# Side-chain swaps in a minibinder against T-cell receptor alpha chain V region RL-5

Target sequence: MFSASCSVTVVVLLITVRRTNGASVTQTEGPVILSEGSSLTLNCNYQTSYSGFLFWYVQYLHEGPQLLLQSTTENQRMEHQGFHATFVKKDSSFHLHKSSLQLSDSAVYYCALRRGASNKLTLGTGTLLKVELN

Starting binder: DEEEGLSEEEQEEFRRAALKELIRSQKQLEKAILKAQKSGSAAAKREAERLREQNGQYMAKYLKAKAQQ

Folding the sequences together gives this model.
């Protein structure tokens, strides 16, 4: 029998279960390079067995991360600093939009999911946005 | 949790250290992502992915420490 193969499979399953331990977040891989004044869409999709809250964080160069947007109820558009996102349960999404990019928007953007009452965030891998002069 | 027994000064020092590492990690990641895009090499892409995973861990650590403030 495949005793040694079973041991490797268990280790792989444990790693996989931890990564997909009831939650995962996938976002635009990036980098995204756009001209100032352009519109932005950064995708975020999630997978979870439970209800939760979605977040967008932004980390500007040389700074700590800041909360940009947080979901409240489904289909409610959340807005802050010209950015907006809507929590859409049907699509399992919380896509980030901005109509007209500024140079100061260059940063790494993270989508995150927090399940229920947990203090634990499931973070996307981050998307580098670089906004360039026209 | 491990941070329950820490003084307010120790918690703040932990948070500052975590922030410093995160900022350093983010700088490394940005360079690696842009290098991977420019070169297209598999090695550069693997390094960028490694750094992205590492940066995510630093981000999670910092956000946890900030929430306990």
């Amino acid at each position: 029998m495949f005793s040694a193969s079973c041991s490797v499979t268990v280790v792989v399953l444990l790693i996989t279960v931890r990564r997909t331990n009831g939650a995962s977040v996938t976002q635009t891989e990036g980098p995204v390079i756009l001209s100032e004044g352009s519109s932005l869409t950064l995708n975020c999709n999630y997978q979870t067995s439970y209800s939760g809250f979605l977040f967008w964080y932004v980390q500007y160069l040389h700074e700590g991360p800041q909360l940009l947007l947080q979901s409240t109820t489904e289909n409610q558009r959340m807005e802050h600093q010209g950015f907006h996102a809507t929590f859409v349960k049907k699509d399992s999404s919380f896509h980030l939009h901005k109509s007209s990019l500024q140079l100061s928007d260059s940063a790494v953007y993270y989508c995150a999911l927090r399940r229920g009452a947990s203090n634990k965030l499931t973070l996307g891998t981050g998307t580098l946005l670089k906004v360039e002069l026209n | 949790d491990e941070e329950e027994g820490l003084s307010e000064e120790e918690q703040e020092e932990f948070r500052r250290a975590a922030l410093k590492e995160l900022i350093r990690s983010q700088k490394q990641l940005e360079k690696a992502i842009l290098k991977a895009q420019k070169s297209g090499s598999a090695a550069a892409k693997r390094e960028a992915e490694r750094l992205r995973e590492q940066n995510g861990q630093y981000m999670a650590k910092y956000l946890k420490a900030k929430a306990q403030q």

All structures and binding outcomes here are computed predictions, and none has been measured.

## L29->I and E30->A

In the binder's first helix, L29 grazes target Y110 and E30 rests against target L128. The double mutant scores far below the starting design, which remains the parent sequence. It has no reliable modelled pose, and the two swaps cannot be judged separately.

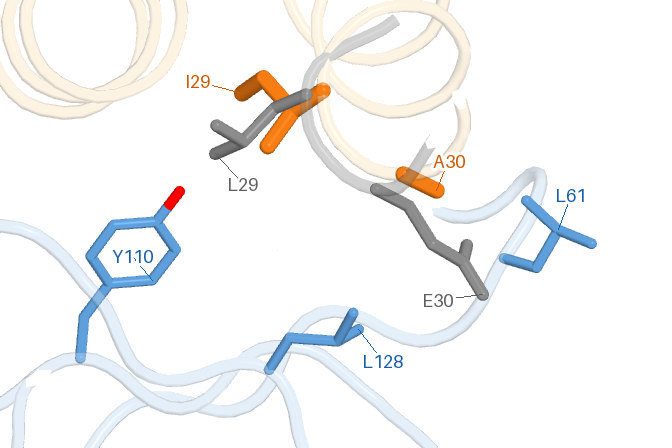
L29->I and E30->A near target L61, Y110 and L128, with old side chains gray, new ones orange and target residues blue. Throughout, dashed lines are the polar contacts of just the one model drawn; the text counts only contacts that most of the models share.

## L63->V

L63, in the binder's second helix, touches target Y57 and L121. The predicted effect of valine is negative, and the binder's placement becomes uncertain. Valine may be too short for this hydrophobic patch, and it suits a helix less well.

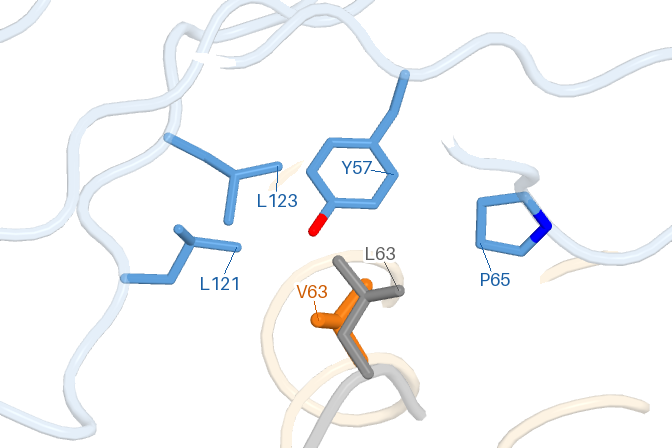
L63->V with target Y57, P65, L121 and L123.

## Q37->L

Binder Q37, late in the first helix, lies against target P31. This mutant scores below the parent sequence. Leucine keeps that contact and binder R52 gains a salt bridge to target E29, but binder L34 loses target L128. A hydrophobic side chain may be ill suited to this edge of the interface.

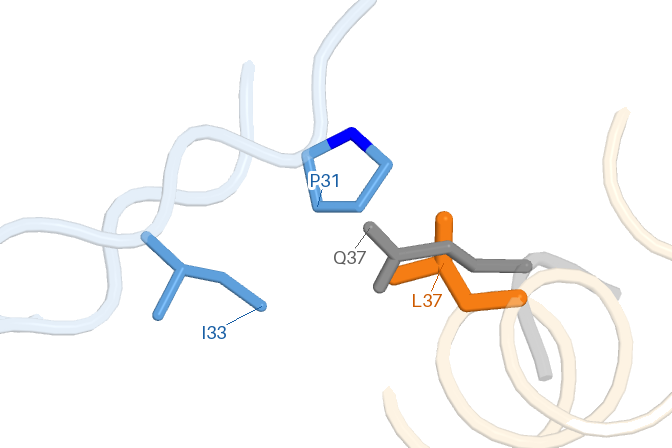
Q37->L beside target P31 and I33.

## L34->K and N55->G

Binder L34 covers target P31 and L128, while N55 in the second helix hydrogen-bonds to target Y110. Together the swaps have a strongly negative predicted effect, leaving no dependable pose. Lysine brings charge to a nonpolar contact, and glycine removes a hydrogen-bonding side chain and loosens the helix. Either could be responsible.

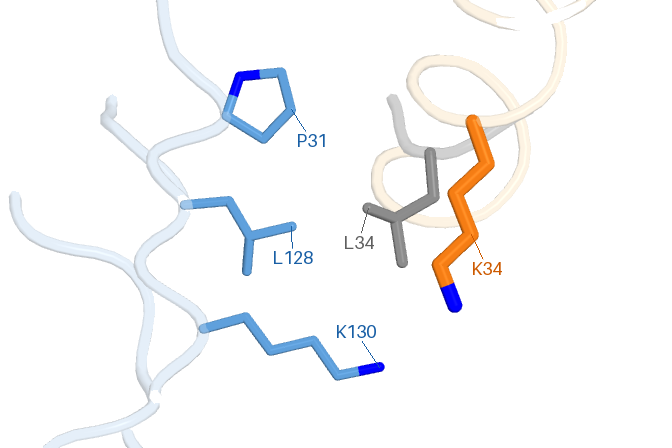
L34->K with target P31, L128 and K130.

## D1->S and Q26->Y

D1, at the binder's tip, makes no lasting target contact, whereas Q26 in the first helix meets target Q59 and V108. The mutant scores above the parent sequence and replaces it, carrying both swaps forward.

Y26 keeps the old contacts and adds target Y60, L61 and A107. Target Q59 also gains hydrogen bonds to binder N55 and the backbone of binder L22. Since S1 remains out of contact, the ring's broader coverage is the likelier cause, though it is not tested alone.

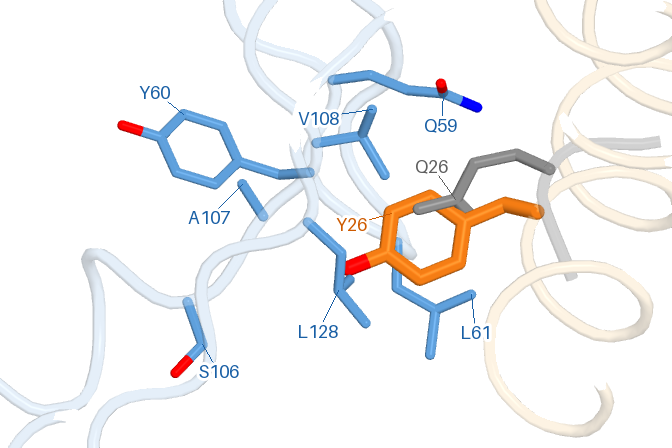
Q26->Y among target Q59, Y60, L61, A107 and V108.

## M59->F

M59, in the binder's second helix, sits among target Y57, P65, Y110 and L123. Phenylalanine scores about level with the parent sequence, so methionine stays. The ring keeps those partners and adds target Q59, while binder L63 loses target L121. The pocket apparently accepts either large hydrophobic residue.

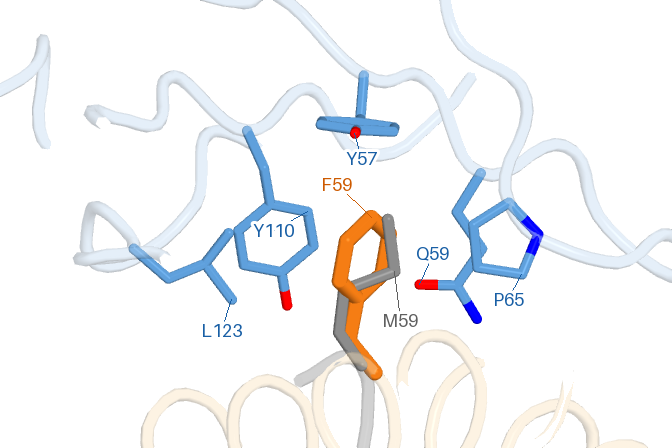
M59->F amid target Y57, Q59, P65, Y110 and L123.

## E30->R and N55->Y

Binder E30 touches target L128, and binder N55 now hydrogen-bonds to both target Q59 and Y110. The predicted effect is strongly negative, with no trustworthy pose. Tyrosine may be too bulky for asparagine's place, but the charge reversal at position 30 could also matter.

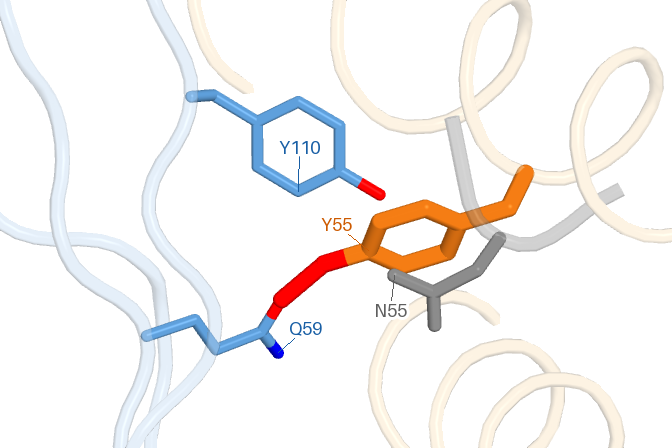
N55->Y with target Q59 and Y110.

## L22->A and L63->P

L22, in the binder's first helix, contacts target Q59 and P65, and its backbone hydrogen-bonds to that glutamine. Binder L63 lies against target Y57 and L121. This mutant falls far below the parent sequence and cannot be placed with confidence. Both swaps reduce hydrophobic surface, and proline probably disrupts the second helix, though their shares are unknown.

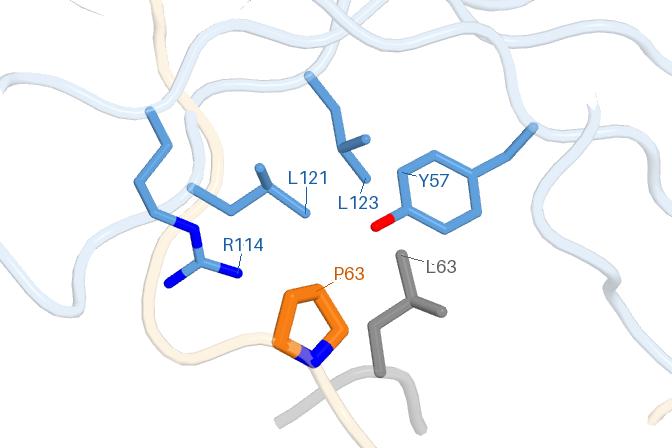
L63->P laid onto the earlier design's pose, near target Y57, R114, L121 and L123.

## M59->K

Binder M59 occupies the pocket of target Y57, P65, Y110 and L123. With lysine, the predicted effect is strongly negative and no convincing pose emerges. Lysine has similar reach, so the likely cost is burying a charge among largely nonpolar neighbours.

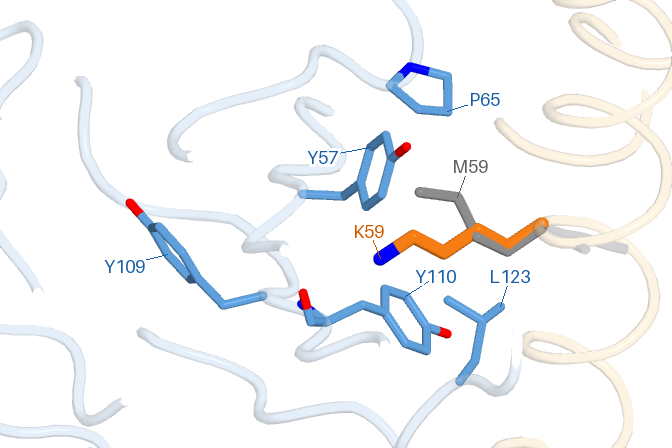
M59->K laid onto the earlier design's pose, with target Y57, P65, Y110 and L123.

## Y26->F

Binder Y26 spans target Q59, Y60, L61, A107 and V108. Phenylalanine scores below the parent sequence. It retains all those partners and adds target L128, while binder K27 shifts from target L61 to H62 and binder M59 loses target Y57. The hydroxyl seems useful, but it has no modelled hydrogen bond to explain why.

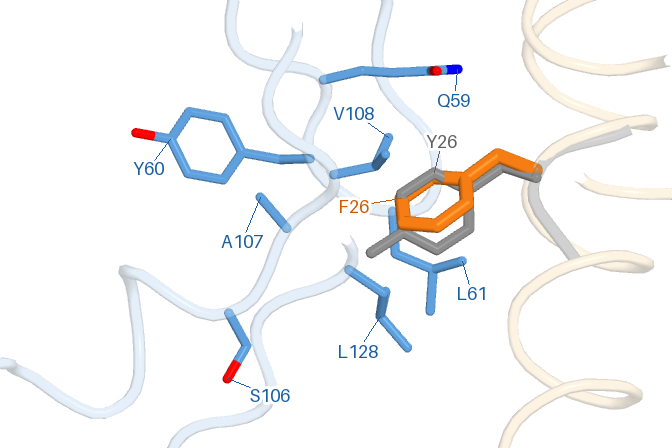
Y26->F with target Q59, Y60, L61, A107, V108 and L128.

## L63->W

The leucine at binder position 63 touches target Y57 and L121. The tryptophan mutant scores far below the parent sequence. Its ring reaches those residues plus target P65 and L123, but binder M59 loses target Y57 and binder R52 loses target T125. The bulk may displace the second helix. With valine also unfavorable, this site appears to prefer leucine's size and shape.

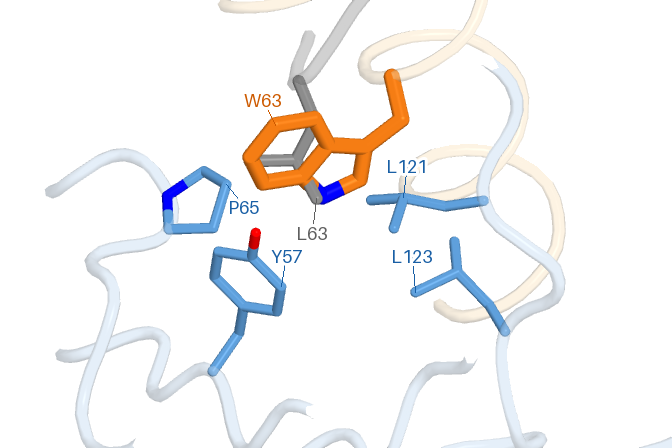
L63->W against target Y57, P65, L121 and L123.

## I33->Q

I33, in the binder's first helix, rests on target P31 and L128. The predicted effect is positive, and Q33 joins the parent sequence. Glutamine keeps both contacts. Elsewhere, binder Y26 gains target L128 and binder L34 gains target I33, while binder L63 loses target L121. A flexible, polar-tipped side chain may let the helix settle better, although the contacts give no clear explanation.

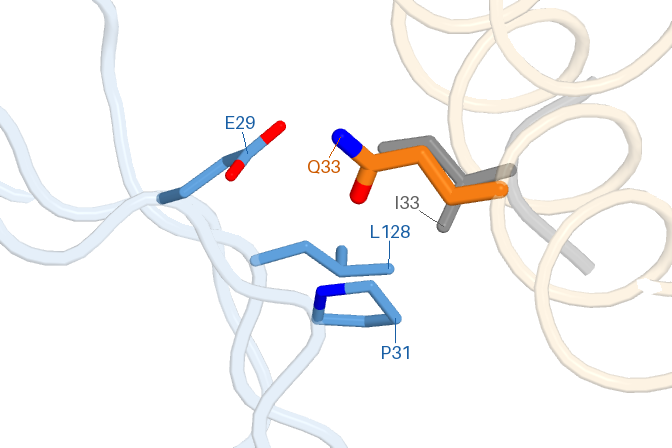
I33->Q near target E29, P31 and L128.

## N55->V and K66->V

Binder N55 hydrogen-bonds to target Q59 and Y110, and K66, later in the same helix, only brushes target P65. The pair scores far below the parent sequence, without a credible pose. Valine cannot make asparagine's side-chain hydrogen bonds, and two added beta-branched residues may weaken the helix. Neither swap is isolated.

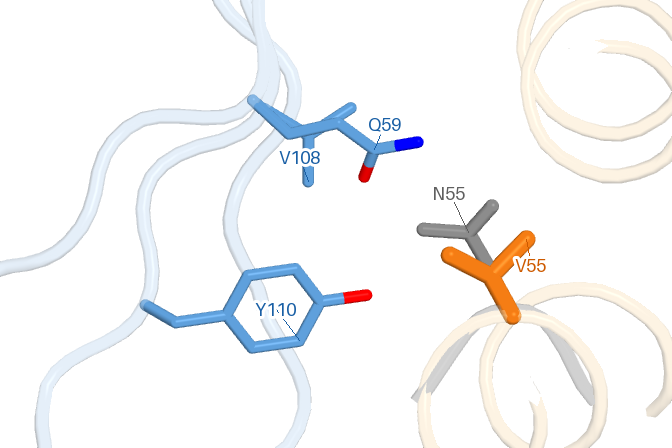
N55->V laid onto the earlier design's pose, with target Q59, V108 and Y110.

## L22->S

Binder L22 nestles against target Q59 and P65, with a backbone hydrogen bond to the former. The predicted effect of serine is roughly neutral, and leucine is retained. S22 gives up the packing but hydrogen-bonds to target Q59. Binder L19, Y58 and L63 pick up target E63, P65 and L121, respectively, which may compensate. This tolerance makes proline the likelier problem in the earlier L22->A and L63->P mutant.

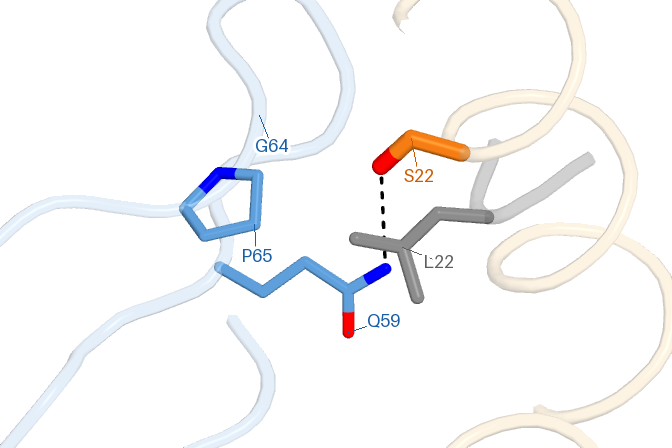
L22->S beside target Q59, G64 and P65.

## Q37->D

Binder Q37 still touches target P31. With aspartate, the mutant scores above the parent sequence and takes its place. D37 trades that contact for a salt bridge with target K130. Further along the helix, binder I23 regains target H62 and E63, though binder E30 loses target L128. Charge pairing probably explains the gain, offering something that neither glutamine nor leucine can.

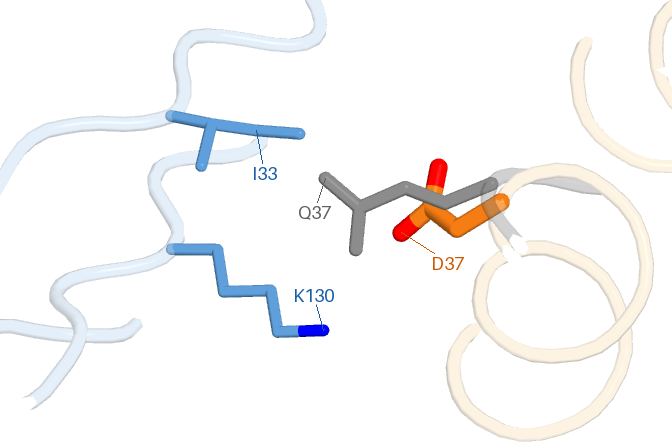
Q37->D with target I33 and K130, showing the old binder laid onto the new pose.

## M59->Q

Binder M59 now contacts target Q59, P65, Y110 and L123. Glutamine has a strongly negative predicted effect and leaves the pose unresolved. It is uncharged and close to methionine in size, so polarity alone appears costly here. That fits the poor result with lysine and the tolerance of phenylalanine.

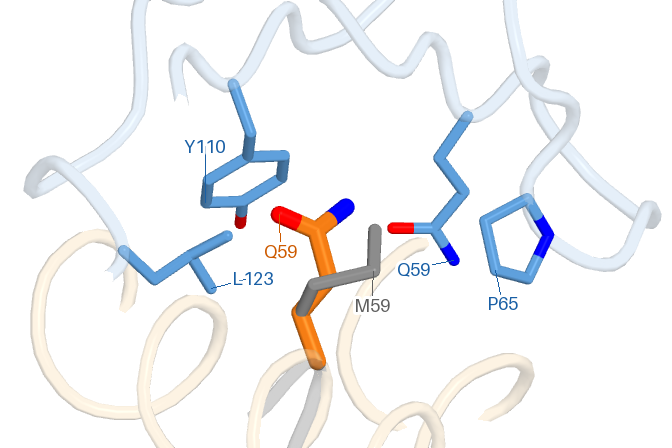
M59->Q laid onto the earlier design's pose, among target Q59, P65, Y110 and L123.

## I23->M

I23, in the binder's first helix, lies against target loop residues H62 and E63. Methionine scores below the parent sequence and is not kept. It preserves both contacts, but binder K27 loses target H62 and binder M59 exchanges target Q59 for Y57. These small shifts do not clearly account for the drop.

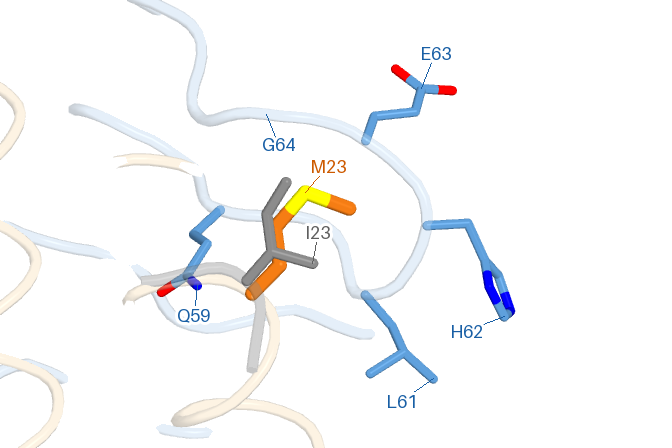
I23->M near target Q59, L61, H62, E63 and G64.

## The resulting design

The best design combines D1->S, Q26->Y, I33->Q and Q37->D. It scores far above the starting binder, and its predicted interface is confident.

Final binder: SEEEGLSEEEQEEFRRAALKELIRSYKQLEKAQLKADKSGSAAAKREAERLREQNGQYMAKYLKAKAQQ

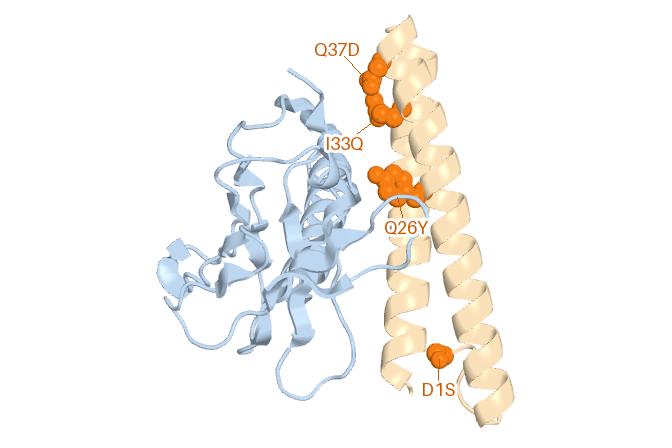
The final complex, with the target pale blue, the binder pale orange and side chains that differ from the start as orange spheres.

## What this target wants from a binder

On the binder's first helix, the predictions favor tyrosine at 26, over glutamine or phenylalanine, to cover target Q59, Y60, L61, A107, V108 and L128. They also favor glutamine over isoleucine at 33, against target P31 and L128, and aspartate at 37 to pair with target K130. Isoleucine is preferred to methionine at 23, beside the target's H62 loop. Position 22 accepts leucine or serine, each hydrogen-bonded to target Q59.

On the second helix, they favor methionine or phenylalanine at 59, in the pocket around target P65, Y110 and L123, and leucine at 63 against target Y57 and L121. N55 is worth keeping for its hydrogen bonds to target Q59 and Y110. Every mutant replacing it scores far lower, although each carries a second swap.

The predictions disfavor polar or charged residues at binder position 59, valine, tryptophan and probably proline at 63, and leucine at 37. Extra contacts alone are a poor guide, since both F26 and W63 touch more of the target yet score below the residues they replace.